A nanobody against PqqD

The target was coenzyme PQQ synthesis protein D (PqqD) from Micrococcaceae.

Target sequence: MRKNTTRTVEAGDVFQPSPKITFNVDDDGVTVFDARGGTYWRGNATAADVMAAIEQNLQVGDVVDKISESYGVDPHRVRRDVHALIGELQQSGIIRRVSL

Starting nanobody, numbered sequentially along the chain: QVQLQESGGGTVQPGGSLKLSCSAAPESGISIDLMGWFRQAPGQEREFVAGIDLRTGITYYADSVKGRFTISRDNAMNAVYLQMNSVKAEDTAVYYCAALVVDYSGFGGSATRYWGQGTQVTVSS

Every structure and every verdict on binding in this account came from computation, and none was measured in an experiment.

Step 1. The mutation D53→E lengthened an acidic side chain in the nanobody's CDR2, where the aspartate hydrogen-bonded to Y40 of the target. Predicted binding was essentially unchanged. The glutamate kept that bond, added one to target T31 and packed against both residues, while binder R55 stopped packing on target R42. The gains and the loss may have offset each other, and the starting sequence remained the working design.

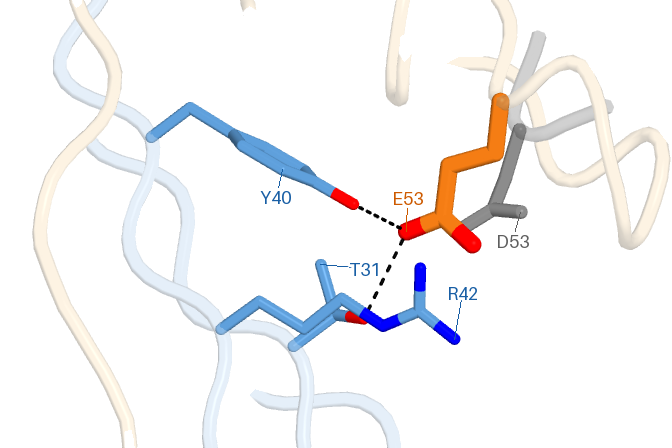
D53→E beside target T31, Y40 and R42, with the old side chain in gray, the new one in orange and target residues in blue. Here and below, any dashes link polar atoms that lie close in one sampled model; the description keeps to bonds found in a majority of the models.

Step 2. G109→E placed a charged side chain on a CDR3 glycine whose backbone hydrogen-bonded to the backbone of target R42. The variant was a much poorer predicted binder and was dropped. No reliable pose emerged, so its contacts could not be read. Pairing between backbones brings two chains close together, and a long side chain may have lacked room there; the acidic target residue E88 nearby could also have repelled it.

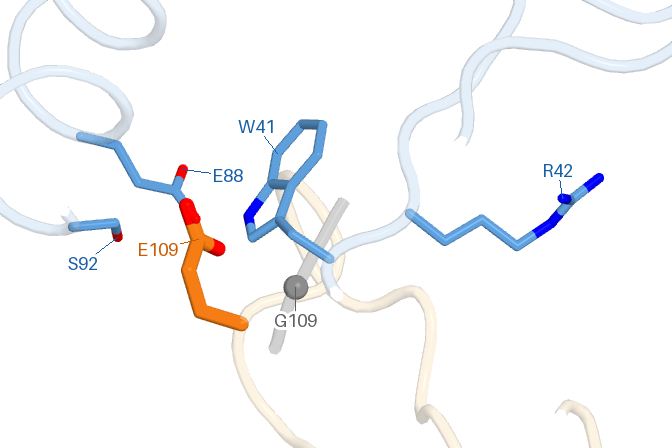
G109→E with target W41, R42, E88 and S92.

Step 3. G108→S altered the neighboring CDR3 glycine, which only grazed target W41, R42, G43 and E88. This gave a poorer predicted binder, again without a dependable pose, and the glycine stayed. A residue with little contact can still matter: glycine fits tight spaces and allows backbone angles that other residues resist, and the loop may have needed either property.

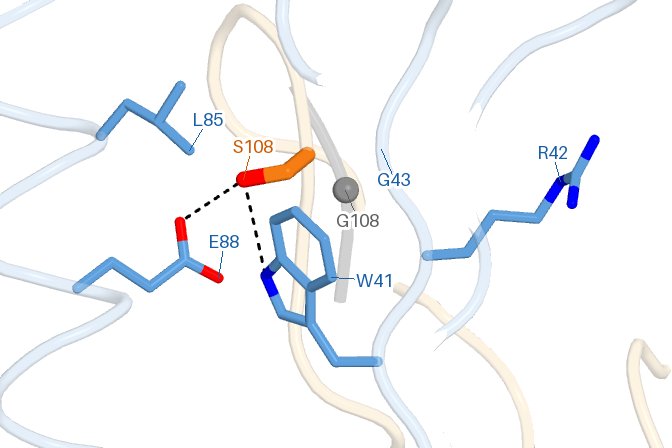
G108→S with target W41, R42, G43, L85 and E88.

Step 4. R55→E/G109→L changed two loops at once. In CDR2, R55 formed a salt bridge with target D26 and packed against target R42 despite their like charges; G109 paired with the R42 backbone. The result was a far poorer predicted binder, and neither mutation was kept. The model could not place it with confidence. Reversing the charge near D26 and crowding position 109 were both plausible causes, and the step did not separate them.

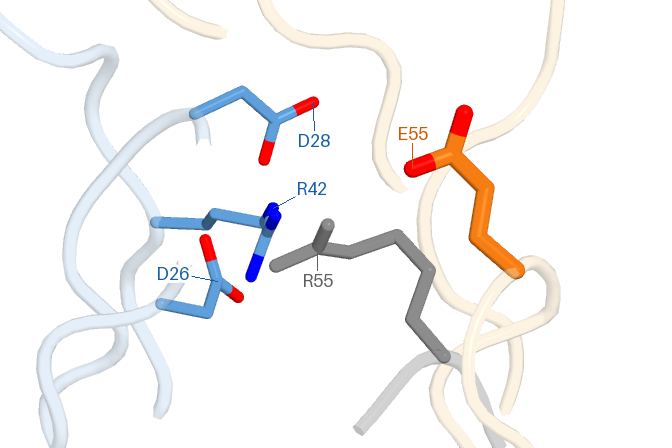
R55→E with target D26, D28 and R42.

Step 5. G106→S/F107→W enlarged adjacent CDR3 residues. G106 lightly brushed target N44, whereas F107 made a backbone hydrogen bond with N44 and packed on it and on D81 and L85 of a target helix. The variant was neither a better nor a poorer predicted binder, so the working design stood. The serine remained marginal, and the tryptophan preserved the old contacts while also reaching target T46 and V82. The site evidently had room for a larger ring, though the pair brought no net benefit.

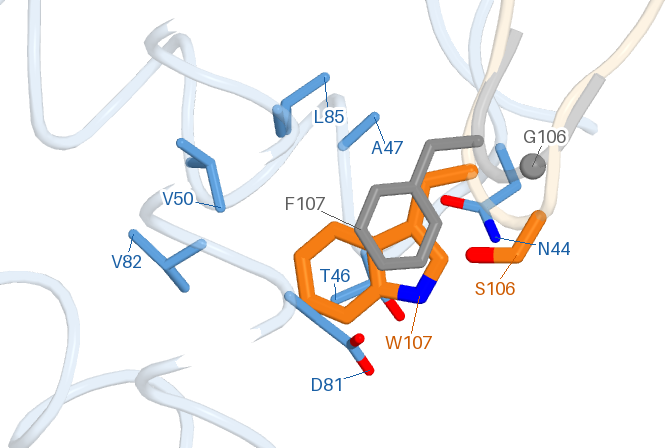
G106→S/F107→W with target N44, T46, D81, V82 and L85.

Step 6. D53→S/S110→L shortened the CDR2 residue that hydrogen-bonded to target Y40 and replaced a CDR3 serine that scarcely reached target Y40 and W41. A better predicted binder resulted, and it became the working design. L110 packed on target W41 and S92, while S53 had no lasting contact with the target. Elsewhere, binder D33 gained a salt bridge with target R42, and binder Y60 lost its hydrogen bond to target N24. Covering the tryptophan with a nonpolar side chain was a plausible source of the gain, but neither mutation was tested alone.

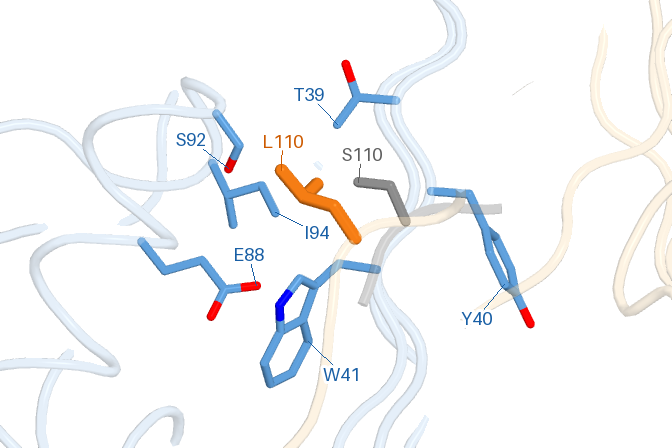
S110→L with target T39, Y40, W41, E88, S92 and I94.

Step 7. L110→R put a positive charge in place of the leucine resting on target W41 and S92. It made the nanobody a poorer predicted binder, and the leucine was retained. The arginine packed only on target T39, giving up both earlier contacts, and formed no salt bridge with the nearby target E88. This patch appeared to favor nonpolar cover over a long, charged side chain.

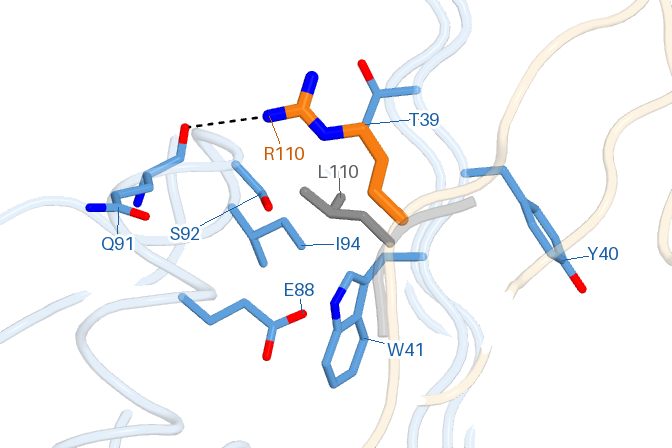
L110→R with target T39, Y40, W41, E88, S92 and I94.

Step 8. L100→V shortened a CDR3 leucine that packed against target Y40. The variant proved a much poorer predicted binder and was set aside. The valine made only glancing contact with target R42, and the whole nanobody shifted. Its framework residues F38 and F48 moved onto Y40, D33 lost its hold on both Y40 and R42, and L34 left target F33 and picked up R42. The reach of the leucine probably helped to seat Y40, and with it the surrounding interface.

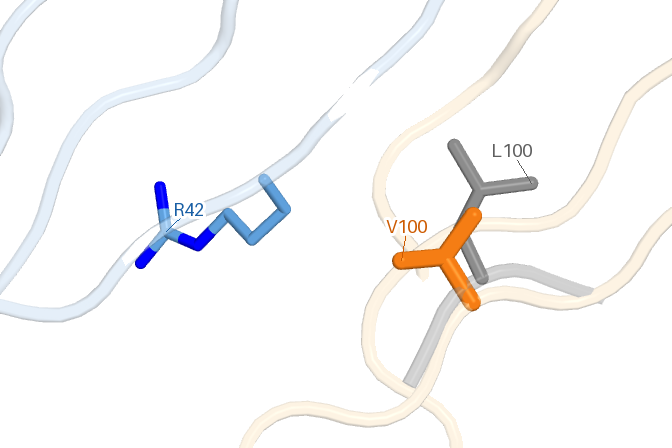
L100→V with target R42.

Step 9. L110→F introduced an aromatic ring where the leucine packed on target W41 and S92. As a predicted binder, the variant was on a par with the working design, which kept its leucine. The phenylalanine retained both contacts and spread onto target T39, E88 and I94. Taken with step 7, this suggested that nonpolar contact with W41 and S92 was what counted, and that broader coverage added little.

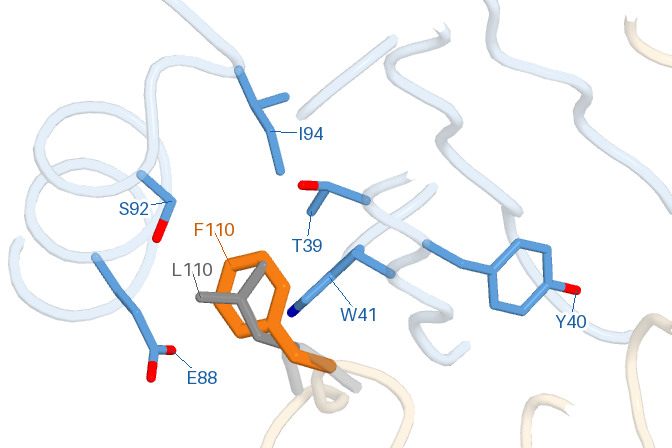
L110→F with target T39, W41, E88, S92 and I94.

Step 10. F107→G removed the CDR3 ring that, in the working design, lay against target T46, D81 and L85 while its backbone bonded to N44. The nanobody became a poorer predicted binder, and the mutation was discarded. The backbone hydrogen bond survived, but all the packing disappeared. The side chain therefore seemed to contribute in its own right, although the added flexibility of glycine may also have carried a cost.

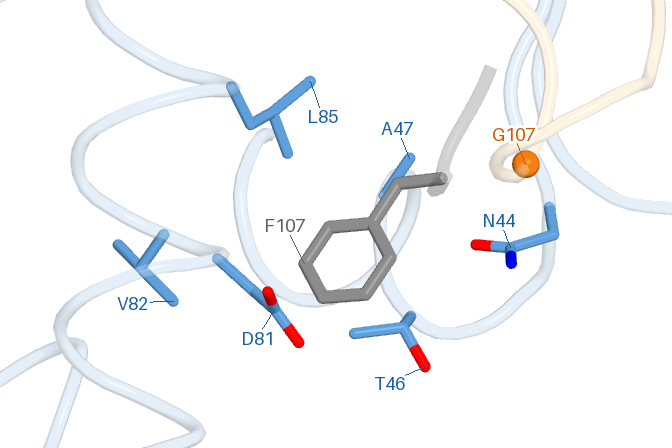
F107→G with target N44, T46, D81 and L85.

Step 11. D33→I exchanged an acid for a branched hydrocarbon in CDR1, where the aspartate packed on target Y40 and formed a salt bridge with target R42. This was a far poorer predicted binder, with no trustworthy pose, and D33 stayed. Isoleucine could in principle pack on a tyrosine, but it could offer nothing to the charge of an arginine, so loss of the salt bridge was a likely cause.

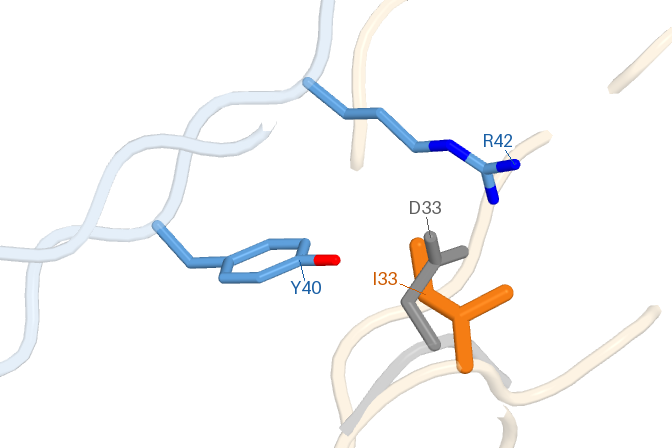
D33→I with target Y40 and R42.

Step 12. F107→Y added a hydroxyl to the ring that packed on target T46, D81 and L85, at the position whose backbone bonded to N44. The variant was a better predicted binder and took over as the working design. The tyrosine preserved those contacts, packed on N44 as well and hydrogen-bonded to D81; binder V102 also gained a backbone hydrogen bond to target R42. Tyrosine probably suited this mixed surface because its ring covered the leucine while its hydroxyl satisfied the carboxylate.

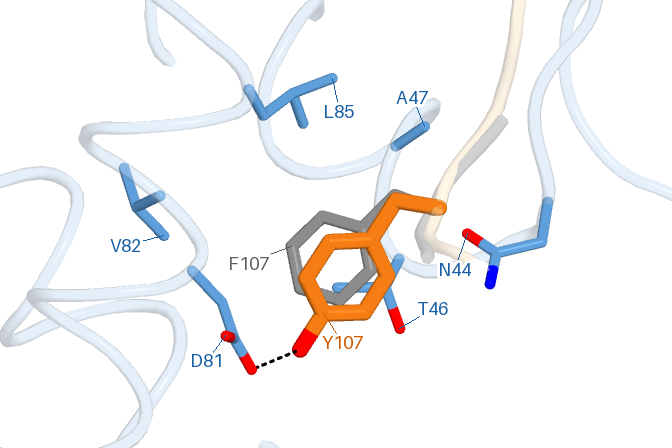
F107→Y with target N44, T46, D81 and L85.

Step 13. Y60→D/G109→M replaced a CDR2 tyrosine that packed on target F33, together with the glycine paired to the backbone of target R42. The combination was a much poorer predicted binder and was not carried forward. Its position on the target was left uncertain. Aspartate would be an unfavorable partner for a phenyl ring, and methionine was another large residue at position 109, so either mutation could have been responsible.

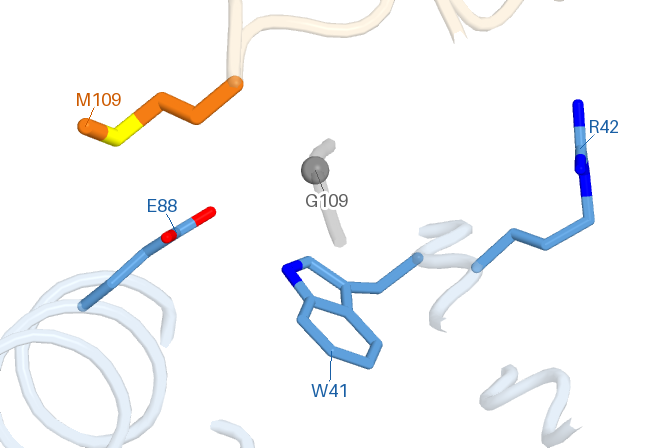
G109→M with target W41, R42 and E88.

Step 14. Y107→L/R113→L placed leucines at two CDR3 positions. Y107 hydrogen-bonded to target D81 and the N44 backbone and packed on N44, T46, D81 and L85, while R113 hydrogen-bonded to the backbone of target G37 and G38. A far poorer predicted binder resulted, and both original residues were kept. There was no convincing pose to inspect. A leucine side chain cannot form hydrogen bonds, so polar anchors at two separate sites were presumably lost, in unknown shares of the damage.

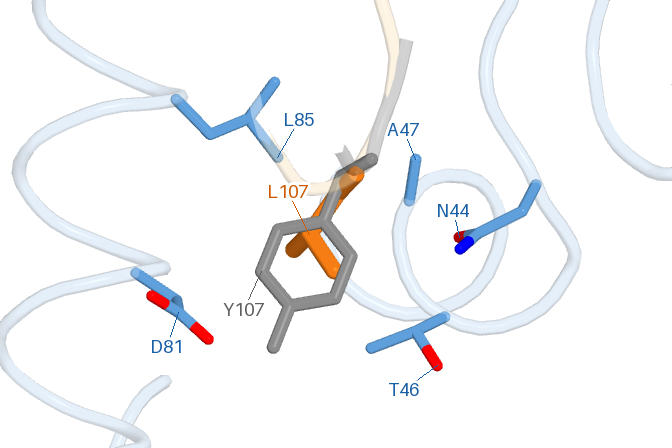
Y107→L with target N44, T46, D81 and L85.

Step 15. Y104→K/Y107→V removed two CDR3 rings. Y104 packed on target R42 and G43 and hydrogen-bonded to the N44 backbone, and Y107 bridged from N44 to the helix bearing D81 and L85. The variant was a poorer predicted binder, leaving the working design in place. The lysine found no stable contact, perhaps because of the like charge on R42. The valine kept the backbone bond and packed on N44 and L85, but no longer reached T46 or D81. Binder V102 also lost its bond to R42, and the decline could not be assigned to one mutation.

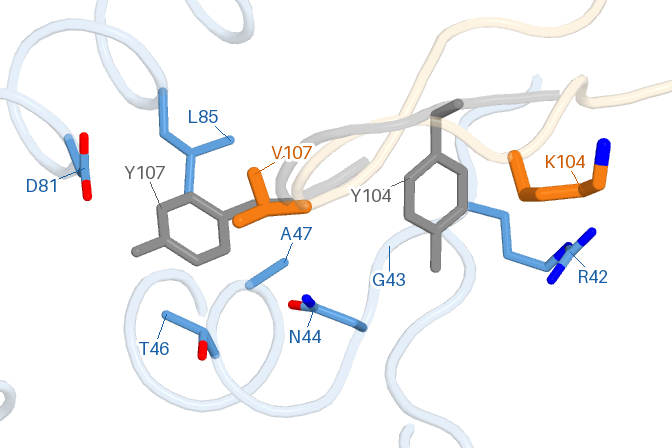
Y104→K/Y107→V with target R42, G43, N44, T46, D81 and L85.

Step 16. G108→S was tried again, now in the design carrying S53, Y107 and L110, where the glycine still only skimmed target W41, R42, G43 and E88. Here it produced a much poorer predicted binder and was rejected. The serine packed on W41 and hydrogen-bonded to W41 and E88, but binder Y104 lost its bond to the target N44 backbone and Y107 came off target L85. Making room for the serine apparently disturbed the loop at a cost greater than its new bonds repaid.

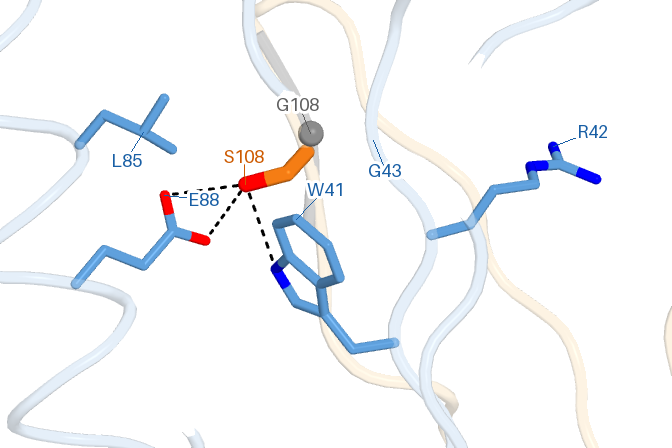
G108→S with target W41, R42, G43, L85 and E88.

Step 17. G108→S/A111→V combined the same change to that lightly contacting glycine with enlargement of a CDR3 alanine, which packed on target Y40 and paired with its backbone. This too was a far poorer predicted binder, and neither mutation was adopted. The pose moved: S108 made a backbone hydrogen bond to target N44, and V111 packed on target W41, having lost the pairing with Y40. Binder F48 and Y60 came onto Y40, while D33 lost it and L34 left target F33. The valine may have disrupted the pairing, but G108→S alone had already caused a large decline.

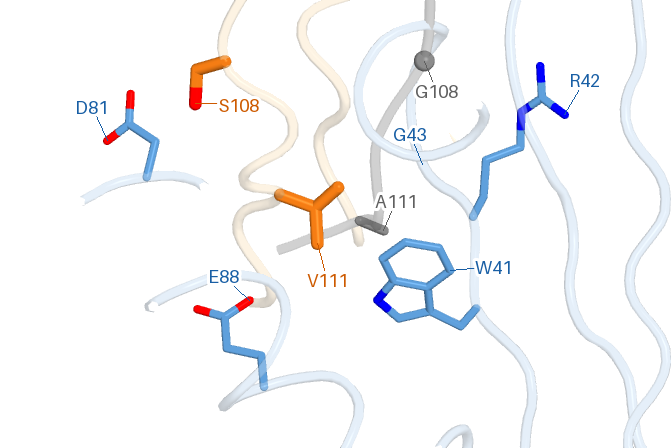
G108→S/A111→V with target W41, R42, G43, D81 and E88.

Step 18. G109→A added a single methyl group to the glycine that paired with the backbone of target R42. Predicted binding held about level, and the working design was unchanged. The alanine preserved the backbone hydrogen bond. Glycine was therefore not essential here, and the results with glutamate, leucine and methionine were consistent with a limit on size, although only glutamate had been tested alone.

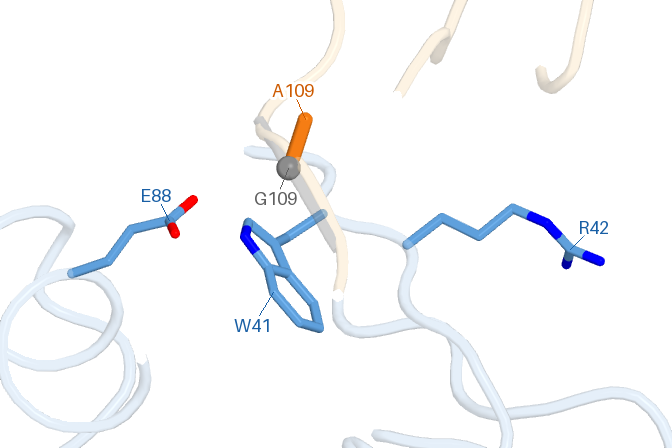
G109→A with target W41, R42 and E88.

The best design overall was that of step 12, which carried D53→S/F107→Y/S110→L and was a far better predicted binder than the starting nanobody, with a confidently modelled interface.

Final sequence: QVQLQESGGGTVQPGGSLKLSCSAAPESGISIDLMGWFRQAPGQEREFVAGISLRTGITYYADSVKGRFTISRDNAMNAVYLQMNSVKAEDTAVYYCAALVVDYSGYGGLATRYWGQGTQVTVSS

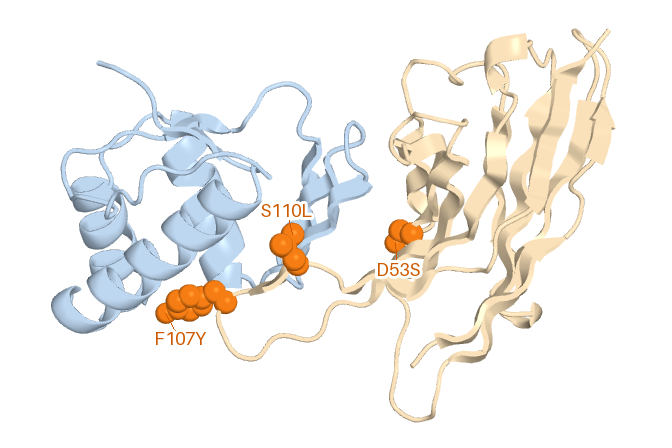
The final complex, with the target in pale blue, the binder in pale orange and the side chains that differ from the start as orange spheres.

On this target, the predictions favored a CDR3 that paired with the backbone of Y40, R42 and N44, through binder positions 111, 109 and 107 respectively. That stretch did best with glycine at 108 and glycine or alanine at 109, and it retained alanine at 111. Beside it, binder position 107 called for an aromatic ring, preferably tyrosine, to cover target L85 and bond to D81. Position 110 suited leucine or phenylalanine against target W41 and S92.

Around target Y40 and R42, the predictions favored the full reach of binder L100 and the negative charge of binder D33, whereas position 53 could do without a contact. Binder L34, F48 and Y60 covered target F33, V102 and Y104 lay on R42, and R113 held the backbone of G37 and G38. Binder R55 and D63 formed salt bridges with target D28 and K20 in the final model. None of these supporting residues was tested singly.

The changes to avoid, by these predictions, were serine at binder position 108, long side chains at 109, arginine at 110, a shorter residue at 100, and loss of the ring at 107 or the acid at 33. Extra contacts alone did not reliably improve predicted binding, least of all when they displaced those already in place.